The starting design is a 69-residue minibinder directed at a RelE/ParE family toxin from a type II toxin-antitoxin system of Comamonadaceae. Nothing here was measured: every structure and every binding effect is a computational prediction.

Target: MPCHVTWRPHALEQLAELVERIAAHDFAAARRLHDDLWQAPDPLTKDPMVVHKPSPFVEGQREIVVRPAYIVLYELDEVTKTATVTAVYHARQQRP

Starting binder: MTIKELMKKYLKENFGLEFDFSKYSFDSEDKIWDTLEAVFEFLKEKGISEEEGQAFFKEILKKLVKILA

This is the structural model for those sequences.
Amino acid sequence: MPCHVTWRPHALEQLAELVERIAAHDFAAARRLHDDLWQAPDPLTKDPMVVHKPSPFVEGQREIVVRPAYIVLYELDEVTKTATVTAVYHARQQRP
Amino acid sequence: MTIKELMKKYLKENFGLEFDFSKYSFDSEDKIWDTLEAVFEFLKEKGISEEEGQAFFKEILKKLVKILA
């Protein structure tokens, strides 16, 4: 079953912080990053076959890798079919 | 409060500025981004610091993502 996606307020703050840091230098890049991060969980709403790997750092959560270094964490409630985005951050020195 | 109302309020209260929104739209996410870019460039023209412009951008983006969520 497709999931409904929600965003924890803290995750929205993290998204905005990542995007605003590059907007002064390259507004187009900031806009593209925002779109990529915002849309990262969208497949969960449309394709029940989508599977993301468990987070190595937060038990019970899964991670979506965006570009080589951005991580979108979410928690899946299979009973309610709700995916809650809990964090958005830049993975230090990690590469896909 | 709408994105347009937030932009107007922020510009007036923090910078004492008014932007002419008559040529700009808020009818879609893409249009809001276009408008935001235009306001951001307007702030640069008015000599608003990079840090202050980023603070404006962050507040508007926070509102936008909340509306989309």

The binder lays its second and third helices against a mostly helical face of the toxin. From helix 2, W33, L36, E37 and F40 gather around the target's F27, while D30 and D34 form salt bridges with the target's R31. Helix 3 runs along the neighbouring surface, with Q54 near the target's E20, F57 and L61 over its V19, and the final residues against its W38.

Each round edits the best design so far, called the template. Edits always refer to binder residues.

Round 1. How does E37->F alter the way the binder recognises the target?

Result: Predicted recognition worsens. The binder's E37, on helix 2, rests against the target's F27. Another aromatic ring might seem a natural partner, but the variant cannot be placed on the target with confidence, so there are no new contacts to explain the loss.

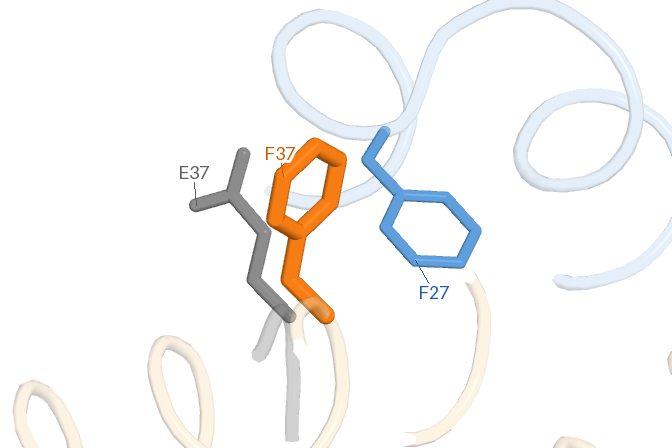
E37->F beside the target's F27, with the old side chain in gray, the new one in orange and target residues in blue. Dashes in these pictures mark polar contacts in a single prediction; the text goes by what most predictions agree on, which may be fewer bonds.

Round 2. Does D30->Y/Q54->M/L61->M give better affinity than the template has?

Result: No, predicted affinity is far poorer, and no reliable pose emerges. In the template, D30 holds the target's R31 by a salt bridge and a backbone hydrogen bond, Q54 hydrogen-bonds to the backbone of the target's E20, and L61 covers its A16, V19 and H34. Removing polar anchors from both helices may be the problem, but the edits cannot be separated.

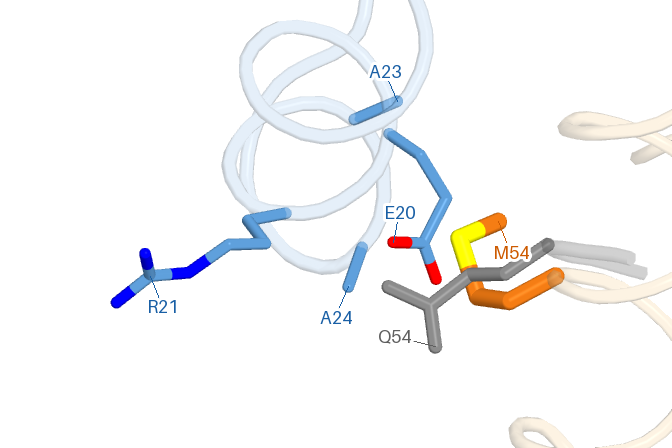
Q54->M near the target's E20, R21, A23 and A24.

Round 3. Does the L68->I variant still hold onto the target as well as before?

Result: No, it is predicted to hold on less well. L68 meets the target's W38 at the end of helix 3. Isoleucine branches closer to the backbone and may fit that spot poorly, though the modelled complex is too uncertain to confirm it.

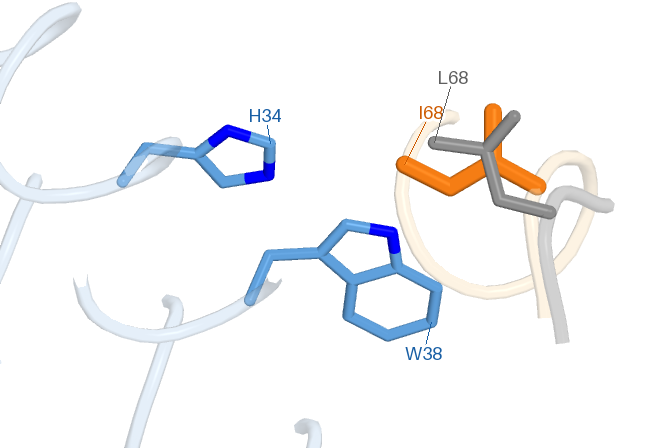
L68->I with the target's H34 and W38.

Round 4. Is A69->Y beneficial, detrimental or neutral?

Result: Detrimental to predicted binding. The binder's last residue, A69, also touches the target's W38. Tyrosine adds considerable bulk, but without a dependable pose the cause remains open.

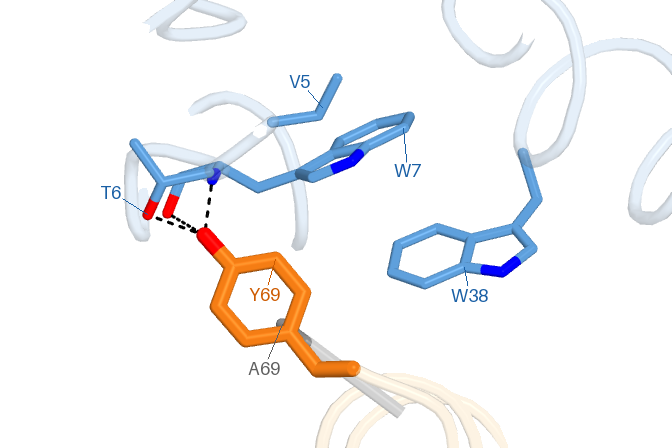
A69->Y near the target's W7 and W38.

Round 5. What does L61->M do to recognition of the target?

Result: Predicted recognition is essentially unchanged, and the template stays. Methionine keeps leucine's contact with the target's H34 but lets go of A16 and V19, while the binder's V65 slips off the target's W38. Since this edit is tolerated alone, the drop in round 2 probably involves its companions.

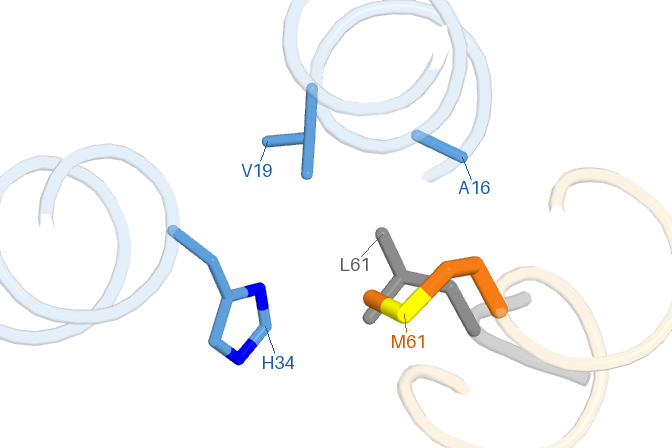
L61->M with the target's A16, V19 and H34.

Round 6. Does Q54->R give this binder better affinity than the template has?

Result: Yes, predicted affinity is better, and the variant becomes the template. Glutamine hydrogen-bonded to the backbone of the target's E20 and touched A24. Arginine lies along E20, R21 and A24 and forms a salt bridge with E20. That charge pairing is the likely gain, and it comes despite the binder's V65 losing the target's W38.

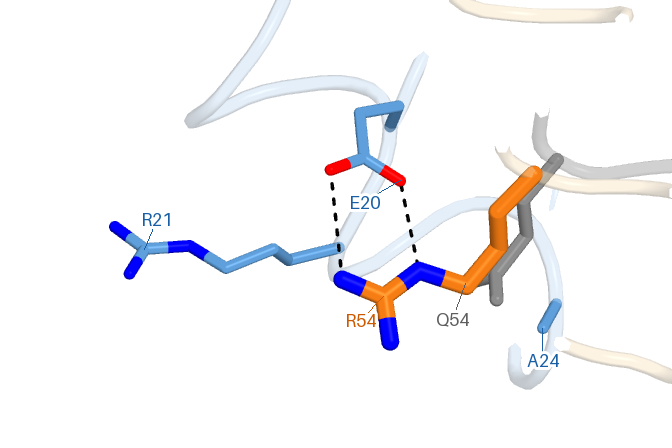
Q54->R with the target's E20, R21 and A24.

Round 7. Does the F40->P/F57->L/L68->Y variant hold on as well as before?

Result: No, its predicted hold is weaker. Both phenylalanines covered the target's A23 and F27. Proline, which also tends to disrupt helices, makes no lasting contact, and L57 reaches only the target's E20. Y68 merely grazes the target's W38, and the binder's D34 loses its salt bridge to R31. Uncovering the hydrophobic patch is a plausible cause, though no edit is isolated.

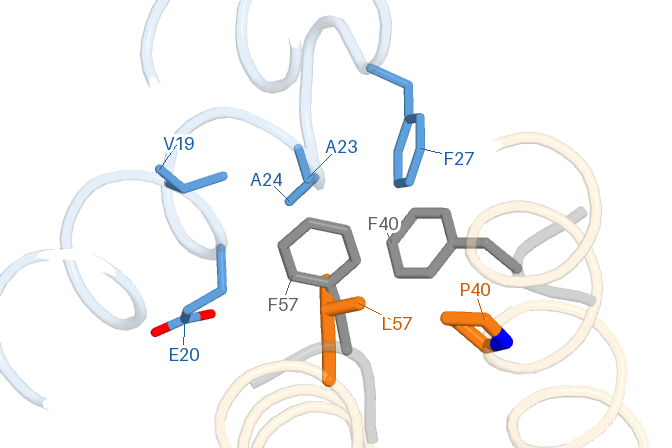
F57->L and F40->P with the target's V19, E20, A23, A24 and F27.

Round 8. Which label fits Y24->F/D30->A/R54->D: beneficial, detrimental or neutral?

Result: Strongly detrimental in the prediction, with no trustworthy pose. The binder's Y24 sits in a loop and has no steady contact with the target. The other edits remove the charges that paired with the target's R31 and E20, which could undermine both helices at once.

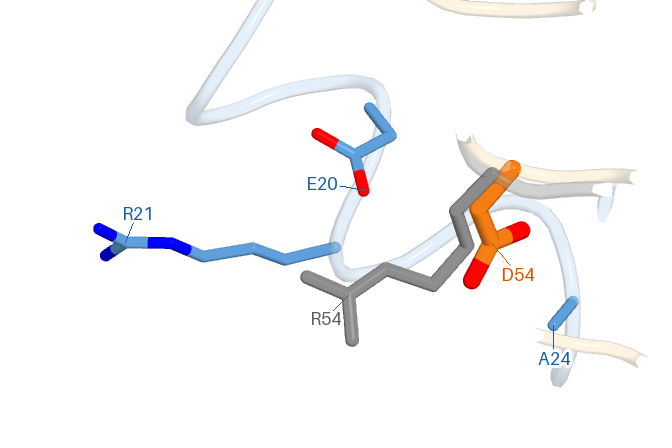
R54->D near the target's E20, R21 and A24.

Round 9. How does R54->D alone alter the way the binder recognises the target?

Result: Predicted recognition worsens. Aspartate still touches the target's E20, but it loses R21 and A24 and replaces a salt bridge with neighbouring negative charges. This supports a preference for positive charge at position 54. The drop is smaller than in round 8, suggesting that the other edits there added to the damage.

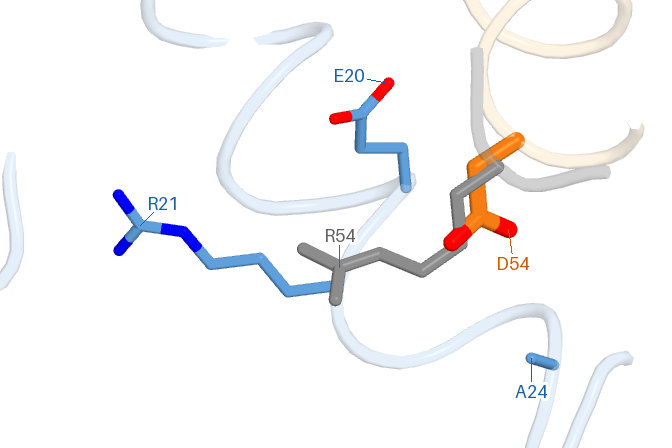
R54->D on its own, with the target's E20, R21 and A24.

Round 10. Does W33->F/F40->Y/R54->Q improve on the template's affinity?

Result: No, computed affinity is poorer. F33 keeps tryptophan's contacts with the target's F27, R31 and H34, but Y40 only brushes A23 and A24, and Q54 gives up the salt bridge to E20. Undoing round 6 probably explains part of the loss, while the share of the aromatic swaps is unknown.

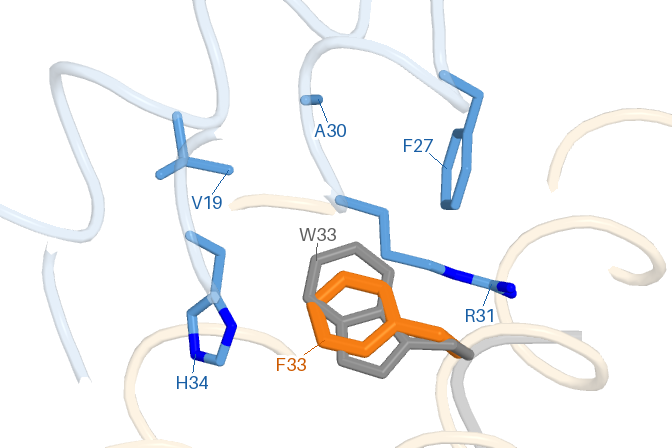
W33->F with the target's F27, R31 and H34.

Round 11. Does the D34->H/L61->I/A69->L variant keep its hold on the target?

Result: It is predicted to hold on less well. Histidine at binder position 34 drops the salt bridge to the target's R31, and I61 keeps the target's A16 but loses V19 and H34. L69 gains contact with the target's W7 and W38, and the binder's K58 pairs with its E13. These gains at the edge apparently fail to offset the losses nearer the centre.

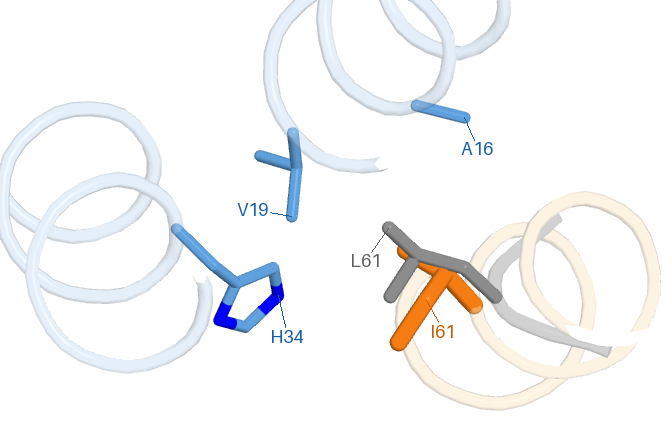
L61->I with the target's A16, V19 and H34.

Round 12. Is F57->W beneficial, detrimental or neutral?

Result: Strongly beneficial to predicted binding, so this is the new template. Phenylalanine touched the target's V19, E20, A23 and F27, whereas tryptophan settles over A23, A24 and F27. The small alanines plausibly leave room for a broad ring beside F27. Other contacts shift too: the binder's E37 gains a salt bridge to the target's R31 and L61 reaches its E20, while D30 loses its backbone hydrogen bond.

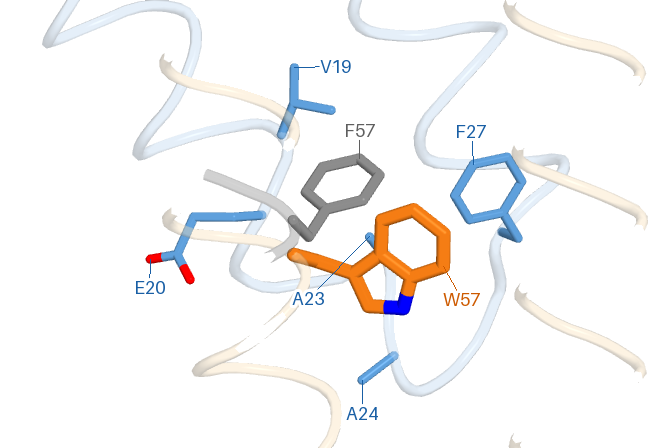
F57->W with the target's V19, E20, A23, A24 and F27.

Round 13. How does V65->Y change recognition of the target?

Result: Predicted recognition stays about the same, and the edit is not kept. Valine touches the target's L12, L15 and A16. Tyrosine gives up L12 but reaches the target's H34 and hydrogen-bonds to it, as the binder's E29 now also does. The new bonds bring no clear net gain.

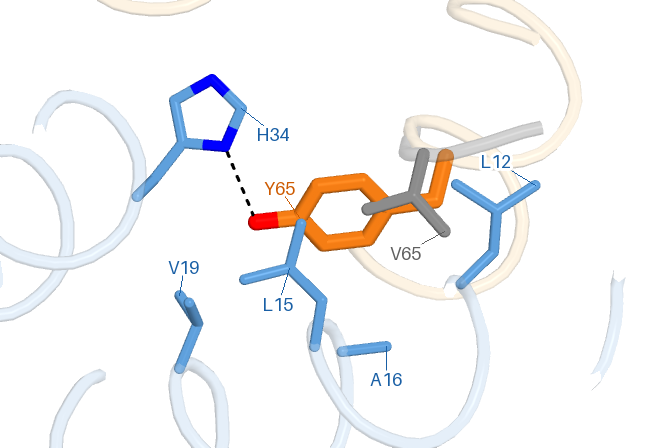
V65->Y with the target's L12, L15, A16 and H34.

Round 14. Does W33->F/L61->F/V65->Y give better affinity than the template has?

Result: Yes, modelled affinity is better, and all three edits enter the template. F33 retains the target's F27, R31 and H34. Where L61 touched the target's V19 and E20, F61 also spans A16, A23 and F27. Y65 hydrogen-bonds to the target's H34 and now covers L12 and W38 as well as L15 and A16.

The rings appear to form a more continuous hydrophobic surface. Since V65->Y was neutral alone, the gain seems to need at least one of the other edits, but neither can be singled out.

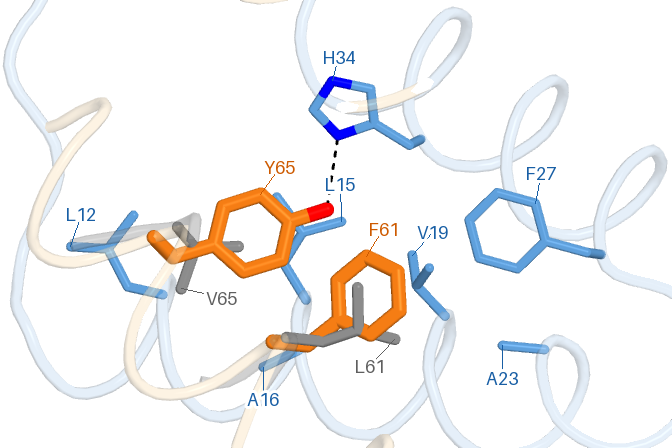
V65->Y and L61->F with the target's L12, L15, A16, V19, A23, F27 and H34.

Round 15. Does the F33->Y variant still hold onto the target as well as before?

Result: No, it is expected to hold on less well. Tyrosine keeps the contacts with the target's F27, R31 and H34 and adds a hydrogen bond to H34, while the binder's F40 loses the target's A23. The contacts do not clearly explain the decline, though a hydroxyl may be costly to bury here.

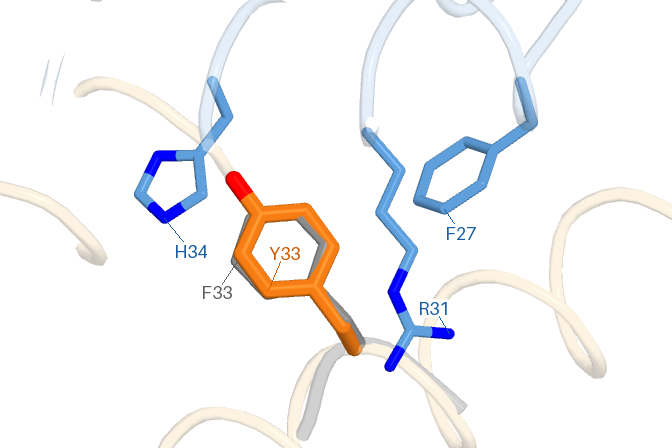
F33->Y with the target's F27, R31 and H34.

Round 16. Which label fits F40->Q: beneficial, detrimental or neutral?

Result: Neutral in the prediction, so F40 stays. Glutamine gives up the target's A23 and H25, keeps A24 and F27, and hydrogen-bonds to the backbone of A24. The binder's R54 also loses its salt bridge. The new bond may compensate for lost packing, so a ring seems optional here in this template.

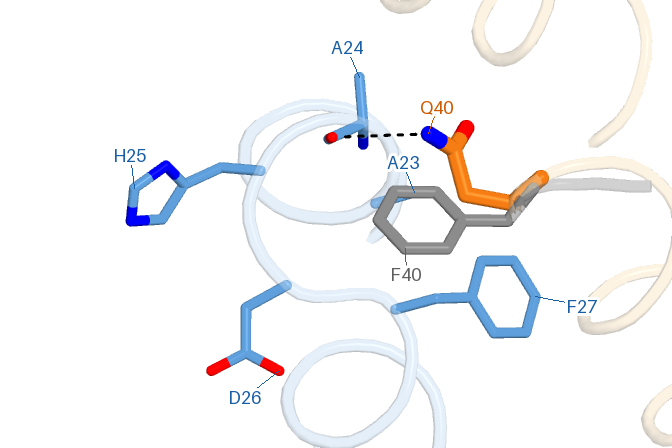
F40->Q with the target's A23, A24, H25 and F27.

Round 17. How does D34->E alter the way the binder recognises the target?

Result: Predicted recognition is about unchanged, and the template stands. The longer acid makes no stable contact where aspartate paired with the target's R31, and the binder's E37 loses its bridge to R31 too. Those pairings appear dispensable, perhaps because the binder's D30 still supplies one.

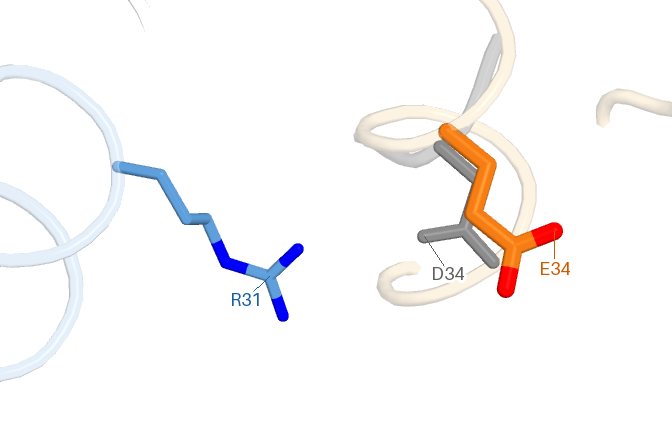
D34->E near the target's R31.

Round 18. Does D30->Q/L36->W/F40->I improve on the template's affinity?

Result: No, predicted affinity is far poorer. Q30 keeps the backbone hydrogen bond with the target's R31 but loses the salt bridge. W36 touches the target's F27 as leucine did, and I40 retains F27 while losing A23, A24 and H25. Lost charge, crowding and thinner packing could all contribute.

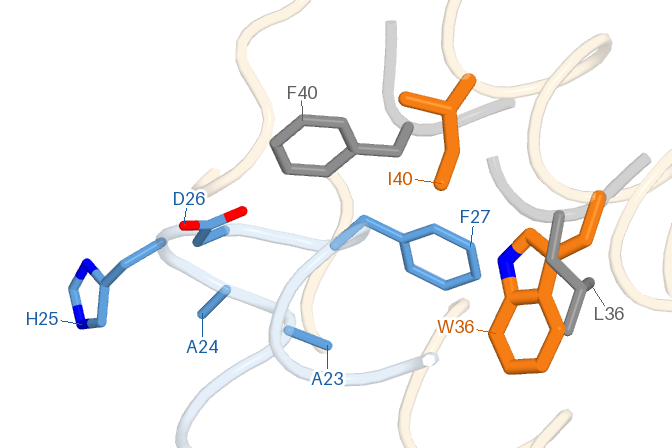
F40->I and L36->W with the target's A23, A24, H25 and F27.

Round 19. Does the K62->H variant hold on as well as before?

Result: Yes, about as well in the prediction, and the edit is not adopted. Lysine only skims the target's A16, while histidine rests on E13 and A16. Meanwhile the binder's R54 loses both its salt bridge to the target's E20 and its unfavourable approach to R21. The gains and losses may simply cancel.

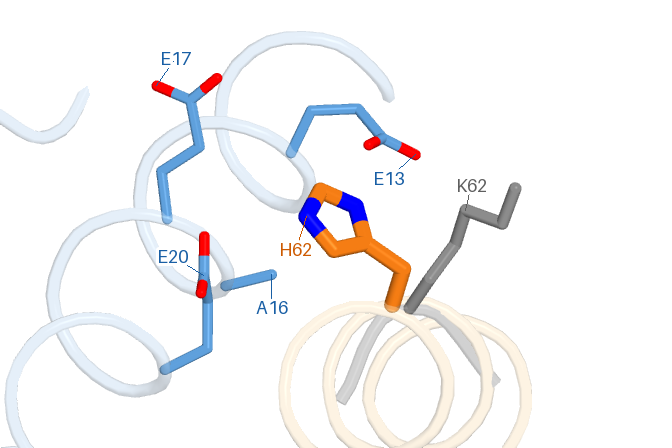
K62->H with the target's E13, A16, E17 and E20.

The best design overall is the template from round 14, carrying W33->F/Q54->R/F57->W/L61->F/V65->Y. It is predicted to bind far better than the starting design, with a confidently modelled interface.

Final binder: MTIKELMKKYLKENFGLEFDFSKYSFDSEDKIFDTLEAVFEFLKEKGISEEEGRAFWKEIFKKLYKILA

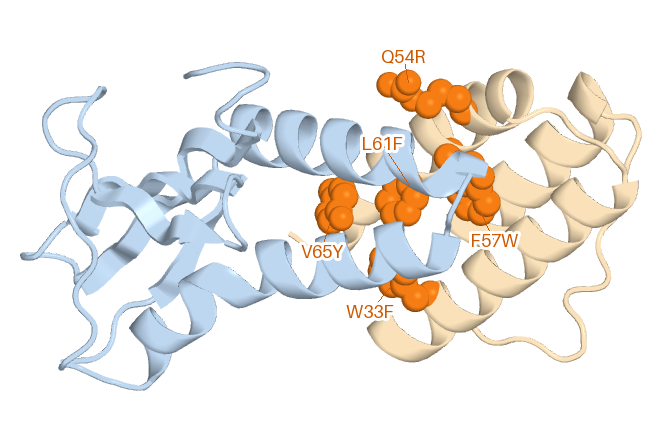
The final complex, with the target in pale blue, the binder in pale orange and the side chains that differ from the start as orange spheres.

For this target, the predictions favor aromatic cover of the surface around its F27, A23 and V19. The clearest case is tryptophan at binder position 57. Phenylalanines at 33 and 61 and a tyrosine at 65, reaching the target's H34 and W38, are supported as a set.

Around that core, they favor arginine at binder position 54, facing the target's E20, and keeping aspartate at 30, facing its R31. Every variant that replaced D30 fared far worse, although each carried other edits too. Binder positions 34, 40 and 62 have some latitude, accepting glutamate, glutamine and histidine respectively.

The changes to avoid, on the same computed evidence, are aspartate at 54, tyrosine at 33 and, at least in the starting design, phenylalanine at 37, isoleucine at 68 and tyrosine at 69. Extra bulk or an extra hydrogen bond is not enough by itself: the predictions favor rings that fit the target's hydrophobic patch, flanked by complementary charges.